Q: The target is a probable bacterial inosine/xanthosine triphosphatase.

Target sequence: MKIAVGSKNPVKIEAARAAFQKVWPDKKFKIHGLAVESGVSKQPMSDKEAILGARNRAKLAVRALKADFGVGLEGGTQKINKDYFECGWIVILDKNNNESIGSTIKMLIPLKMVAMMKKGMELGEINDAVFKRKNSKQIEGHFGLMTKNALTRTKAYQDGVIAALVKFIHPDLF

Starting minibinder: SRVEELKKQIIDVLYEIKKAGTPKFDVDNYMELFTGFARGVDDEEQLEEALKQLKDPLEAQKAKN

Predicted complex (target, then binder):
């Protein structure tokens, strides 16, 4: 069974692989990541925009590889009242265009970091500056840095992919 | 095969990163991510990219020692 991931980011590829394997431990999966365009901004500032980006990535990936599943993962920021949250959104498409959606947990973003995002910085760049890291968006991300790895980015996205699989786990309920 | 050689190199570099005194925060992230990657990803290009991502922090840590 072939799974196309709409990213070359190793966290996103591994999160998808581990999630599918955990849900269906007796199936063999071939996971392949590829670079695709999201069609949205580099720093989505709403859940709606992040979901659209994830959907675009899943659609492009499943079609490009003629896979059994396409997985799109897109991080984004959502305001709820006065607070801002980081959340990863996952869209999964099969080859018949059936779609299922889920997300990681939401994590609070400090308001001074939000001010930097409003000036055009991506959260990854801000985390690099604040935590004195290089390219943290590739591995540890906001989730790992803010929690001292009590919640790693890989685990958070793995949970998000599992959540996004529910329509394929229980197709008769949807 | 080239794929199996790359997987072995990824595992070897992970051990070197740990032995070099890399902070536990980074070691735990690398181990979680790349051990699973080496077990389940068979694409040569993706494995080469993963190995490159591990060698850079290893060399940076050795330079600090």
């Amino acid at each position: 069974m072939k799974i196309a991931v709409g990213s070359k980011n190793p966290v996103k590829i591994e999160a998808a692989r581990a999630a599918f394997q955990k849900v269906w431990p007796d199936k063999k999966f071939k996971i392949h990541g590829l670079a695709v365009e999201s069609g949205v901004s580099k720093q989505p500032m709403s859940d709606k925009e992040a979901i659209l980006g994830a959907r675009n990535r899943a659609k492009l990936a499943v079609r490009a590889l003629k896979a059994d599943f396409g997985v799109g993962l897109e991080g984004g920021t959502q305001k709820i009242n006065k607070d801002y949250f980081e959340c990863g959104w996952i869209v999964i498409l099969d080859k018949n265009n059936n779609e299922s959606i889920g997300s990681t947990i939401k994590m609070l973003i400090p308001l001074k970091m939000v001010a930097m995002m409003k000036k055009g910085m991506e959260l990854g760049e801000i985390n690099d500056a604040v935590f004195k890291r290089k390219n943290s968006k590739q591995i540890e991300g906001h989730f790992g840095l803010m929690t001292k790895n009590a919640l790693t980015r890989t685990k958070a996205y793995q949970d998000g992919v599992i959540a996004a699989l529910v329509k394929f786990i229980h197709p008769d309920l949807f | 095969s080239r794929v199996e050689e790359l997987k072995k190199q990824i595992i070897d570099v992970l051990y070197e990163i740990k032995k070099a005194g890399t902070p536990k925060f980074d070691v735990d992230n690398y181990m979680e991510l790349f051990t699973g990657f080496a077990r389940g990803v068979d694409d040569e290009e993706q494995l080469e990219e993963a190995l490159k991502q591990l060698k850079d922090p290893l060399e940076a840590q050795k330079a600090k020692n």

A: All structures and outcomes here are computed predictions, not measurements.

Q: The binder's E32 hydrogen-bonds to target T152, and its G36 backbone to target R17. Does E32D with G36K weaken or strengthen predicted binding?

A: It weakens it sharply, and no reliable pose emerges. Aspartate may fall short of T152, or lysine may crowd R17 with a like charge.

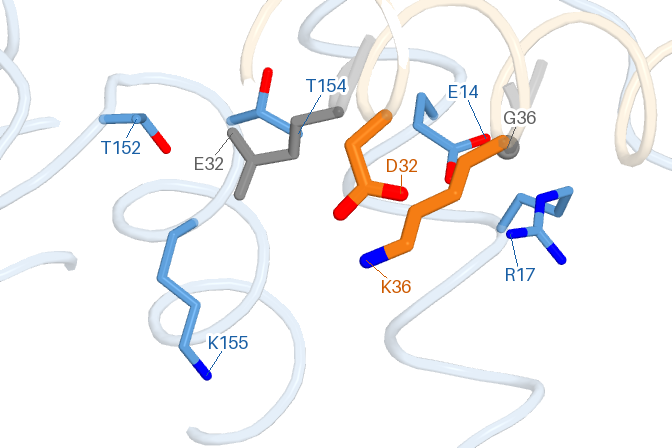
E32D and G36K overlaid on the earlier pose near target R17 and T152, with old side chains gray, new ones orange and target residues blue. In every panel, a dashed line is a polar contact in that particular model; the description keeps to bonds found in a majority of the models.

Q: The binder's D26 forms a salt bridge with target R133, close to the like-charged E140, while its E49 has no lasting contact. How do D26A and E49K rate together?

A: Very harmful, most likely. The binder's placement becomes uncertain, perhaps in part because alanine cannot pair with R133.

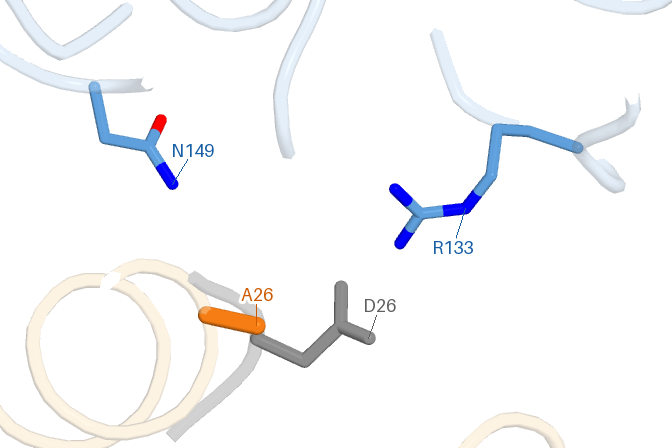
D26A beside target R133 and N149.

Q: With D26E at that salt bridge, plus G40D where glycine grazes target R17, would the binder hold more firmly?

A: No, it is predicted to hold far less firmly, without a settled pose. Glutamate keeps the charge, so its extra length or the new side chain at position 40 may be responsible.

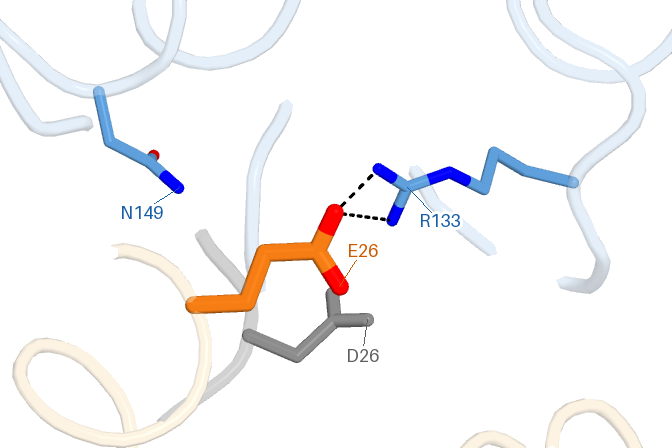
D26E beside target R133 and N149.

Q: The binder's Q46 hydrogen-bonds to the backbone of target G33, while its E49 and N65 lack steady partners. Is binding preserved with Q46N, E49D and N65Q?

A: No, predicted binding is greatly reduced. Each change is chemically mild, and with no dependable structure the cause is unclear.

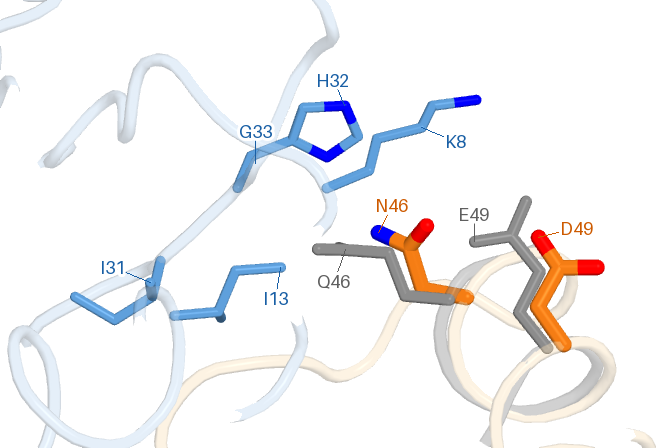
Q46N and E49D overlaid on the earlier pose near target K8, I13 and G33.

Q: The binder's G40 brushes target R17, and its D43 rests against target H32. Would G40E and D43S, with E49Y at the unengaged glutamate, be an upgrade?

A: No, a large predicted downgrade, with no clear docking arrangement. Both variants with an acid at position 40 fare badly, which could mean space is tight there, though neither isolates that change.

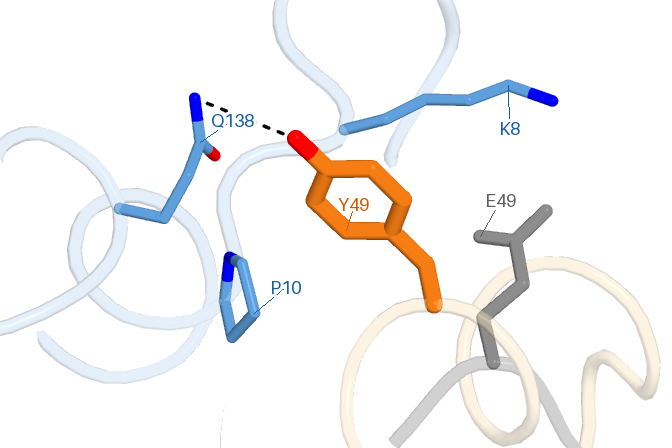
E49Y near target K8, P10 and Q138.

Q: The binder's F25 nestles among target R133, E140, G144, L145, K148 and N149, and its E32 bonds to target T152. What do F25I and E32H mean for engagement?

A: Probably much weaker engagement. No convincing complex forms in the prediction. Losing either the ring's packing or the acidic side chain could contribute.

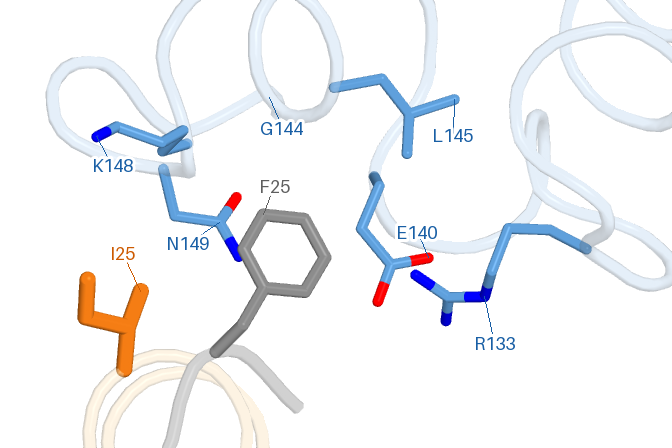
F25I among target R133, E140, L145 and N149.

Q: The binder's D28 only skims target N149. Does D28A weaken or strengthen binding?

A: It weakens predicted binding and leaves the pose uncertain. So faint a contact does not explain the loss.

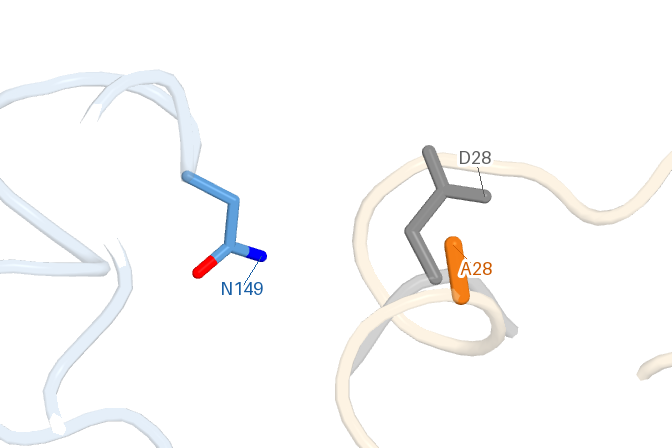
D28A beside target N149.

Q: Neither R2 in the binder's first helix nor T22 in a loop touches the target consistently. How do R2K and T22V rate?

A: Beneficial, most likely, and both enter the working design. Neither new residue makes a steady contact. The binder's F37 trades a backbone hydrogen bond to target E14 for packing against it, but that hardly explains the gain.

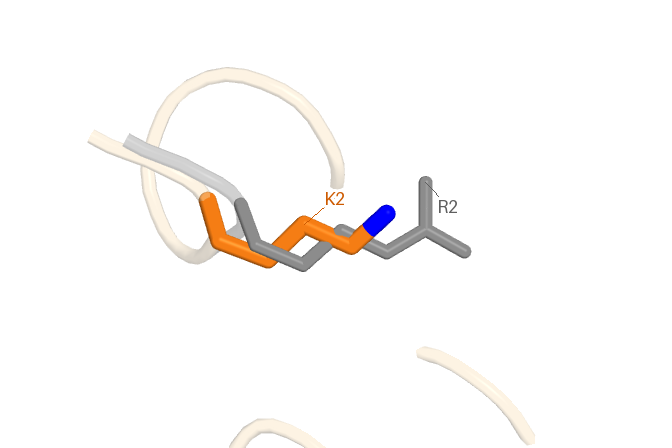
R2K, with no target residue near enough to draw.

Q: The binder's F25 still lies against target L145 and its neighbors, and its E32 now touches target T154 as well as T152. Would F25N with E32P give a firmer hold?

A: No, a far looser one is expected, and the pose is unresolved. Proline may disrupt the second helix, which supplies most of the contacts, although asparagine's share is unknown.

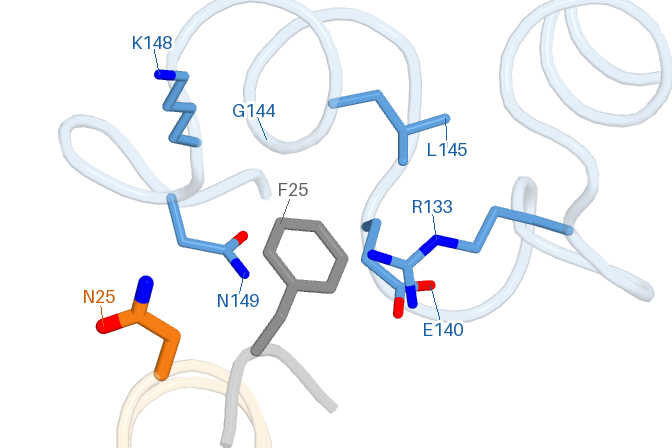
F25N among target R133, L145, K148 and N149.

Q: The binder's L33 sits against target P10, V11, E14 and I139. Is binding preserved if L33H accompanies F25W and E32T at those same two sites?

A: No, modelled binding falls steeply, with no trustworthy pose. Polar histidine may suit that largely nonpolar patch poorly, but the other changes also disturb contact sites.

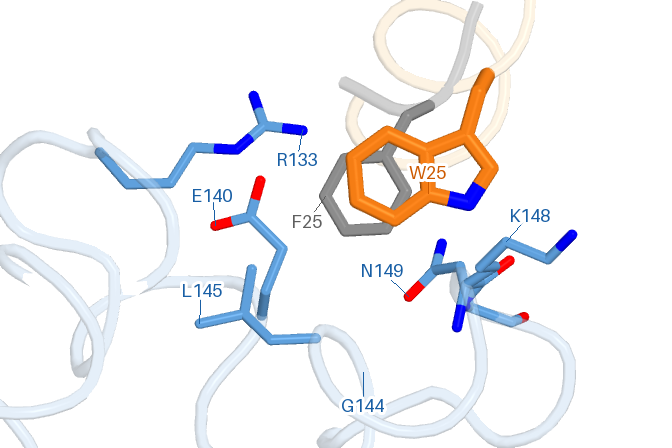
F25W among target R133, L145, K148 and N149.

Q: The binder's F34 touches target P10 and I139, its F37 covers target P10, I13 and E14, and its Q53 grazes target P10 and Q138. Would swapping in F34W, F37S and Q53F be an upgrade?

A: No, a severe downgrade in the predictions, which cannot place the binder reliably. Serine may leave nonpolar surface uncovered, while the larger side chains may crowd P10.

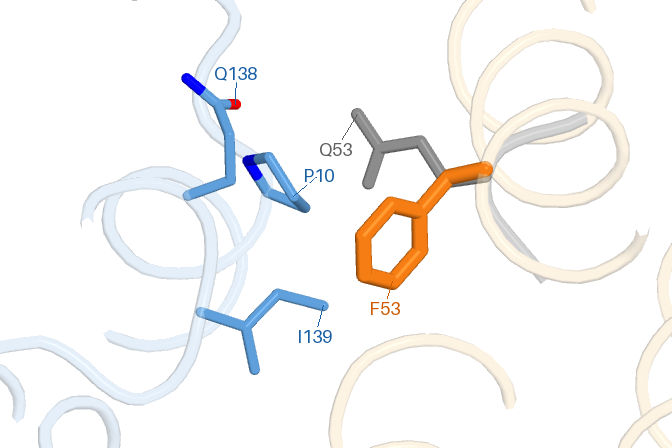
Q53F overlaid on the earlier pose near target P10, Q138 and I139.

Q: The binder's L33 and F37 share the patch around target P10, and its Q46 bonds to target G33. What follows from L33Y, F37H and Q46M?

A: Probably far weaker engagement, with no well-defined pose. Plausible costs are polar groups on a hydrophobic patch and methionine's inability to replace glutamine's hydrogen bond.

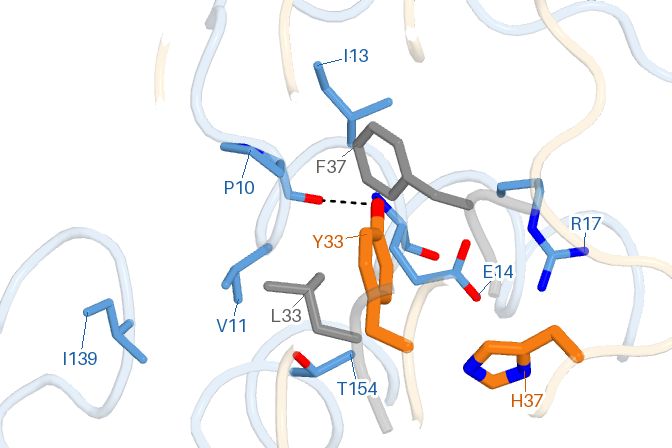
L33Y and F37H near target P10, V11, I13 and E14.

Q: Take F25Q at the site around target L145, R39K where there is no steady contact, and Q46N at the bond to target G33. Do they weaken or strengthen binding?

A: They strengthen predicted binding, and all three join the working design. Q25 leans only on target K148, while N46 keeps the G33 bond and lies against target I13 and G33. The binder's D26 gains a hydrogen bond to target N149. Its N29 loses that same bond and its contact with target I139, settling against N149 and T152, and its E32 loses the T152 bond.

No single change can take the credit, but the ring at position 25 appears dispensable. The earlier losing variants there all changed E32 too, and Q46N previously came with different companions.

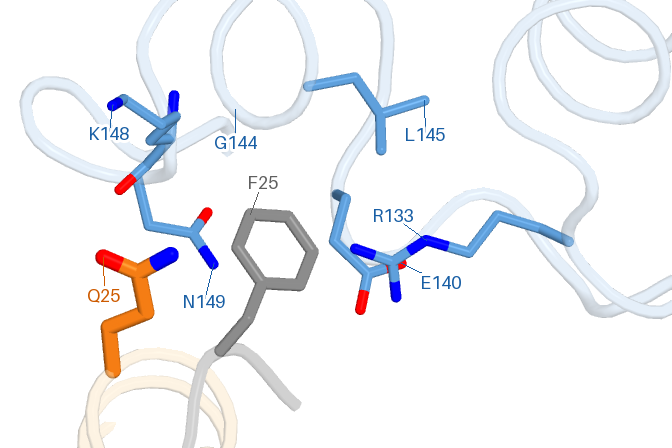
F25Q near target R133, L145, K148 and N149.

Q: A38, in the binder's second helix, has no regular target contact. How does A38M rate?

A: Beneficial, most likely, and the working design adopts it. M38 has no steady contact either. The binder's Q25 gains hydrogen bonds to the backbones of target K148 and N149 and packs against N149, while its N46 leaves target I13. The benefit seems indirect, perhaps through altered packing within the binder.

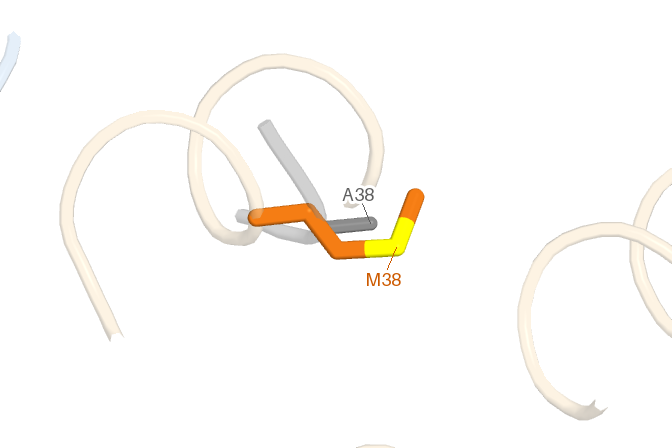
A38M, with no target residue near enough to draw.

Q: The binder's K39 lightly touches target R17 and K30. Would reverting it with K39R tighten the hold?

A: No, the predicted hold is about as firm as before, so K39 stays. Arginine sits near the like-charged R17 at little apparent cost. This suggests R39K contributed little to the earlier gain.

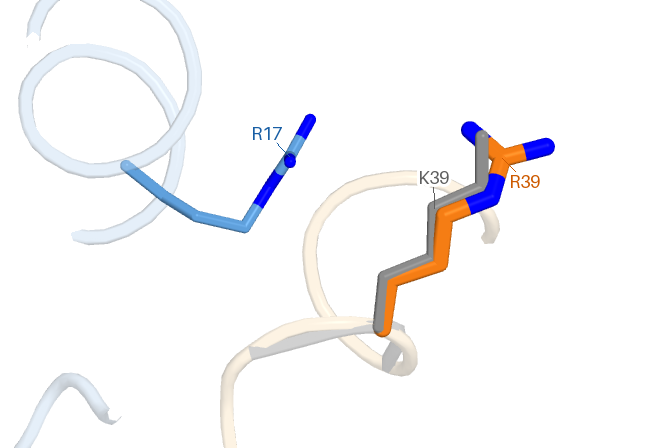
K39R beside target R17.

Q: The binder's E32 now forms a salt bridge with target K155, and its N46 bonds to target G33. Is binding preserved with E32R and N46H?

A: No, computed binding drops sharply. R32 finds no steady partner, whereas H46 keeps the G33 contacts. The binder also loses D43's hydrogen bond to target H32 and A50's packing against target P10, though its D26 no longer sits close to target E140. Charge reversal beside K155 is the likelier cause, without being isolated.

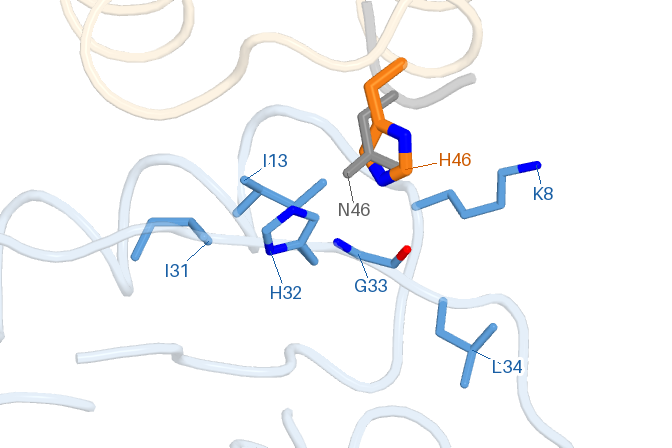
N46H near target I13, H32 and G33.

Q: Which design comes out best overall?

A: The working design with R2K, T22V, F25Q, A38M, R39K and Q46N. It is predicted to bind far better than the start, through a confidently modelled interface.

Its sequence: SKVEELKKQIIDVLYEIKKAGVPKQDVDNYMELFTGFMKGVDDEENLEEALKQLKDPLEAQKAKN

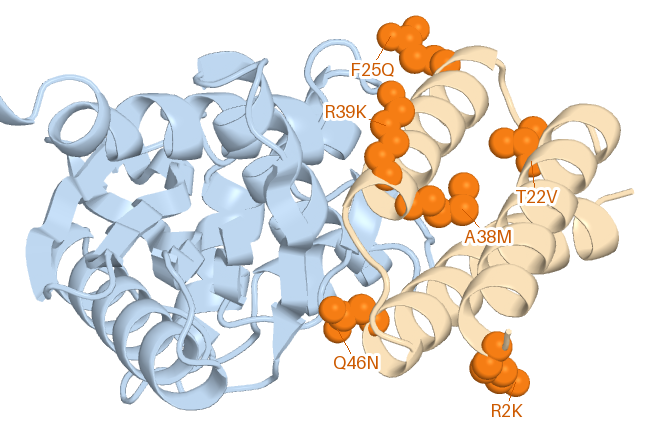
The whole final complex, with the target pale blue, the binder pale orange and side chains that differ from the start as orange spheres.

Q: What does this target want from a binder?

A: The predictions favor a hydrophobic center on the second helix, with L33, F34 and F37 covering target P10, V11, I13 and I139. The binder's Y30 adds packing against I139 and a hydrogen bond to target E140.

Around that center they favor polar side chains: Q25, D26 and N29 along target K148, N149 and T152, then D43 at target H32 and N46 at target G33. The acids E32, D42 and E45 pair with target K155, K30 and K8, respectively. Glycines 36 and 40 bring the binder's backbone within bonding distance of target R17 and I31. Away from the contacts, the predictions favor M38 and the K2 and V22 pair.

They argue against D28A, replacing E32 or D26, putting polar residues at 33 or 37, and adding charged side chains at 36 or 40. Apart from D28A, those cautions rest on variants with several changes at once.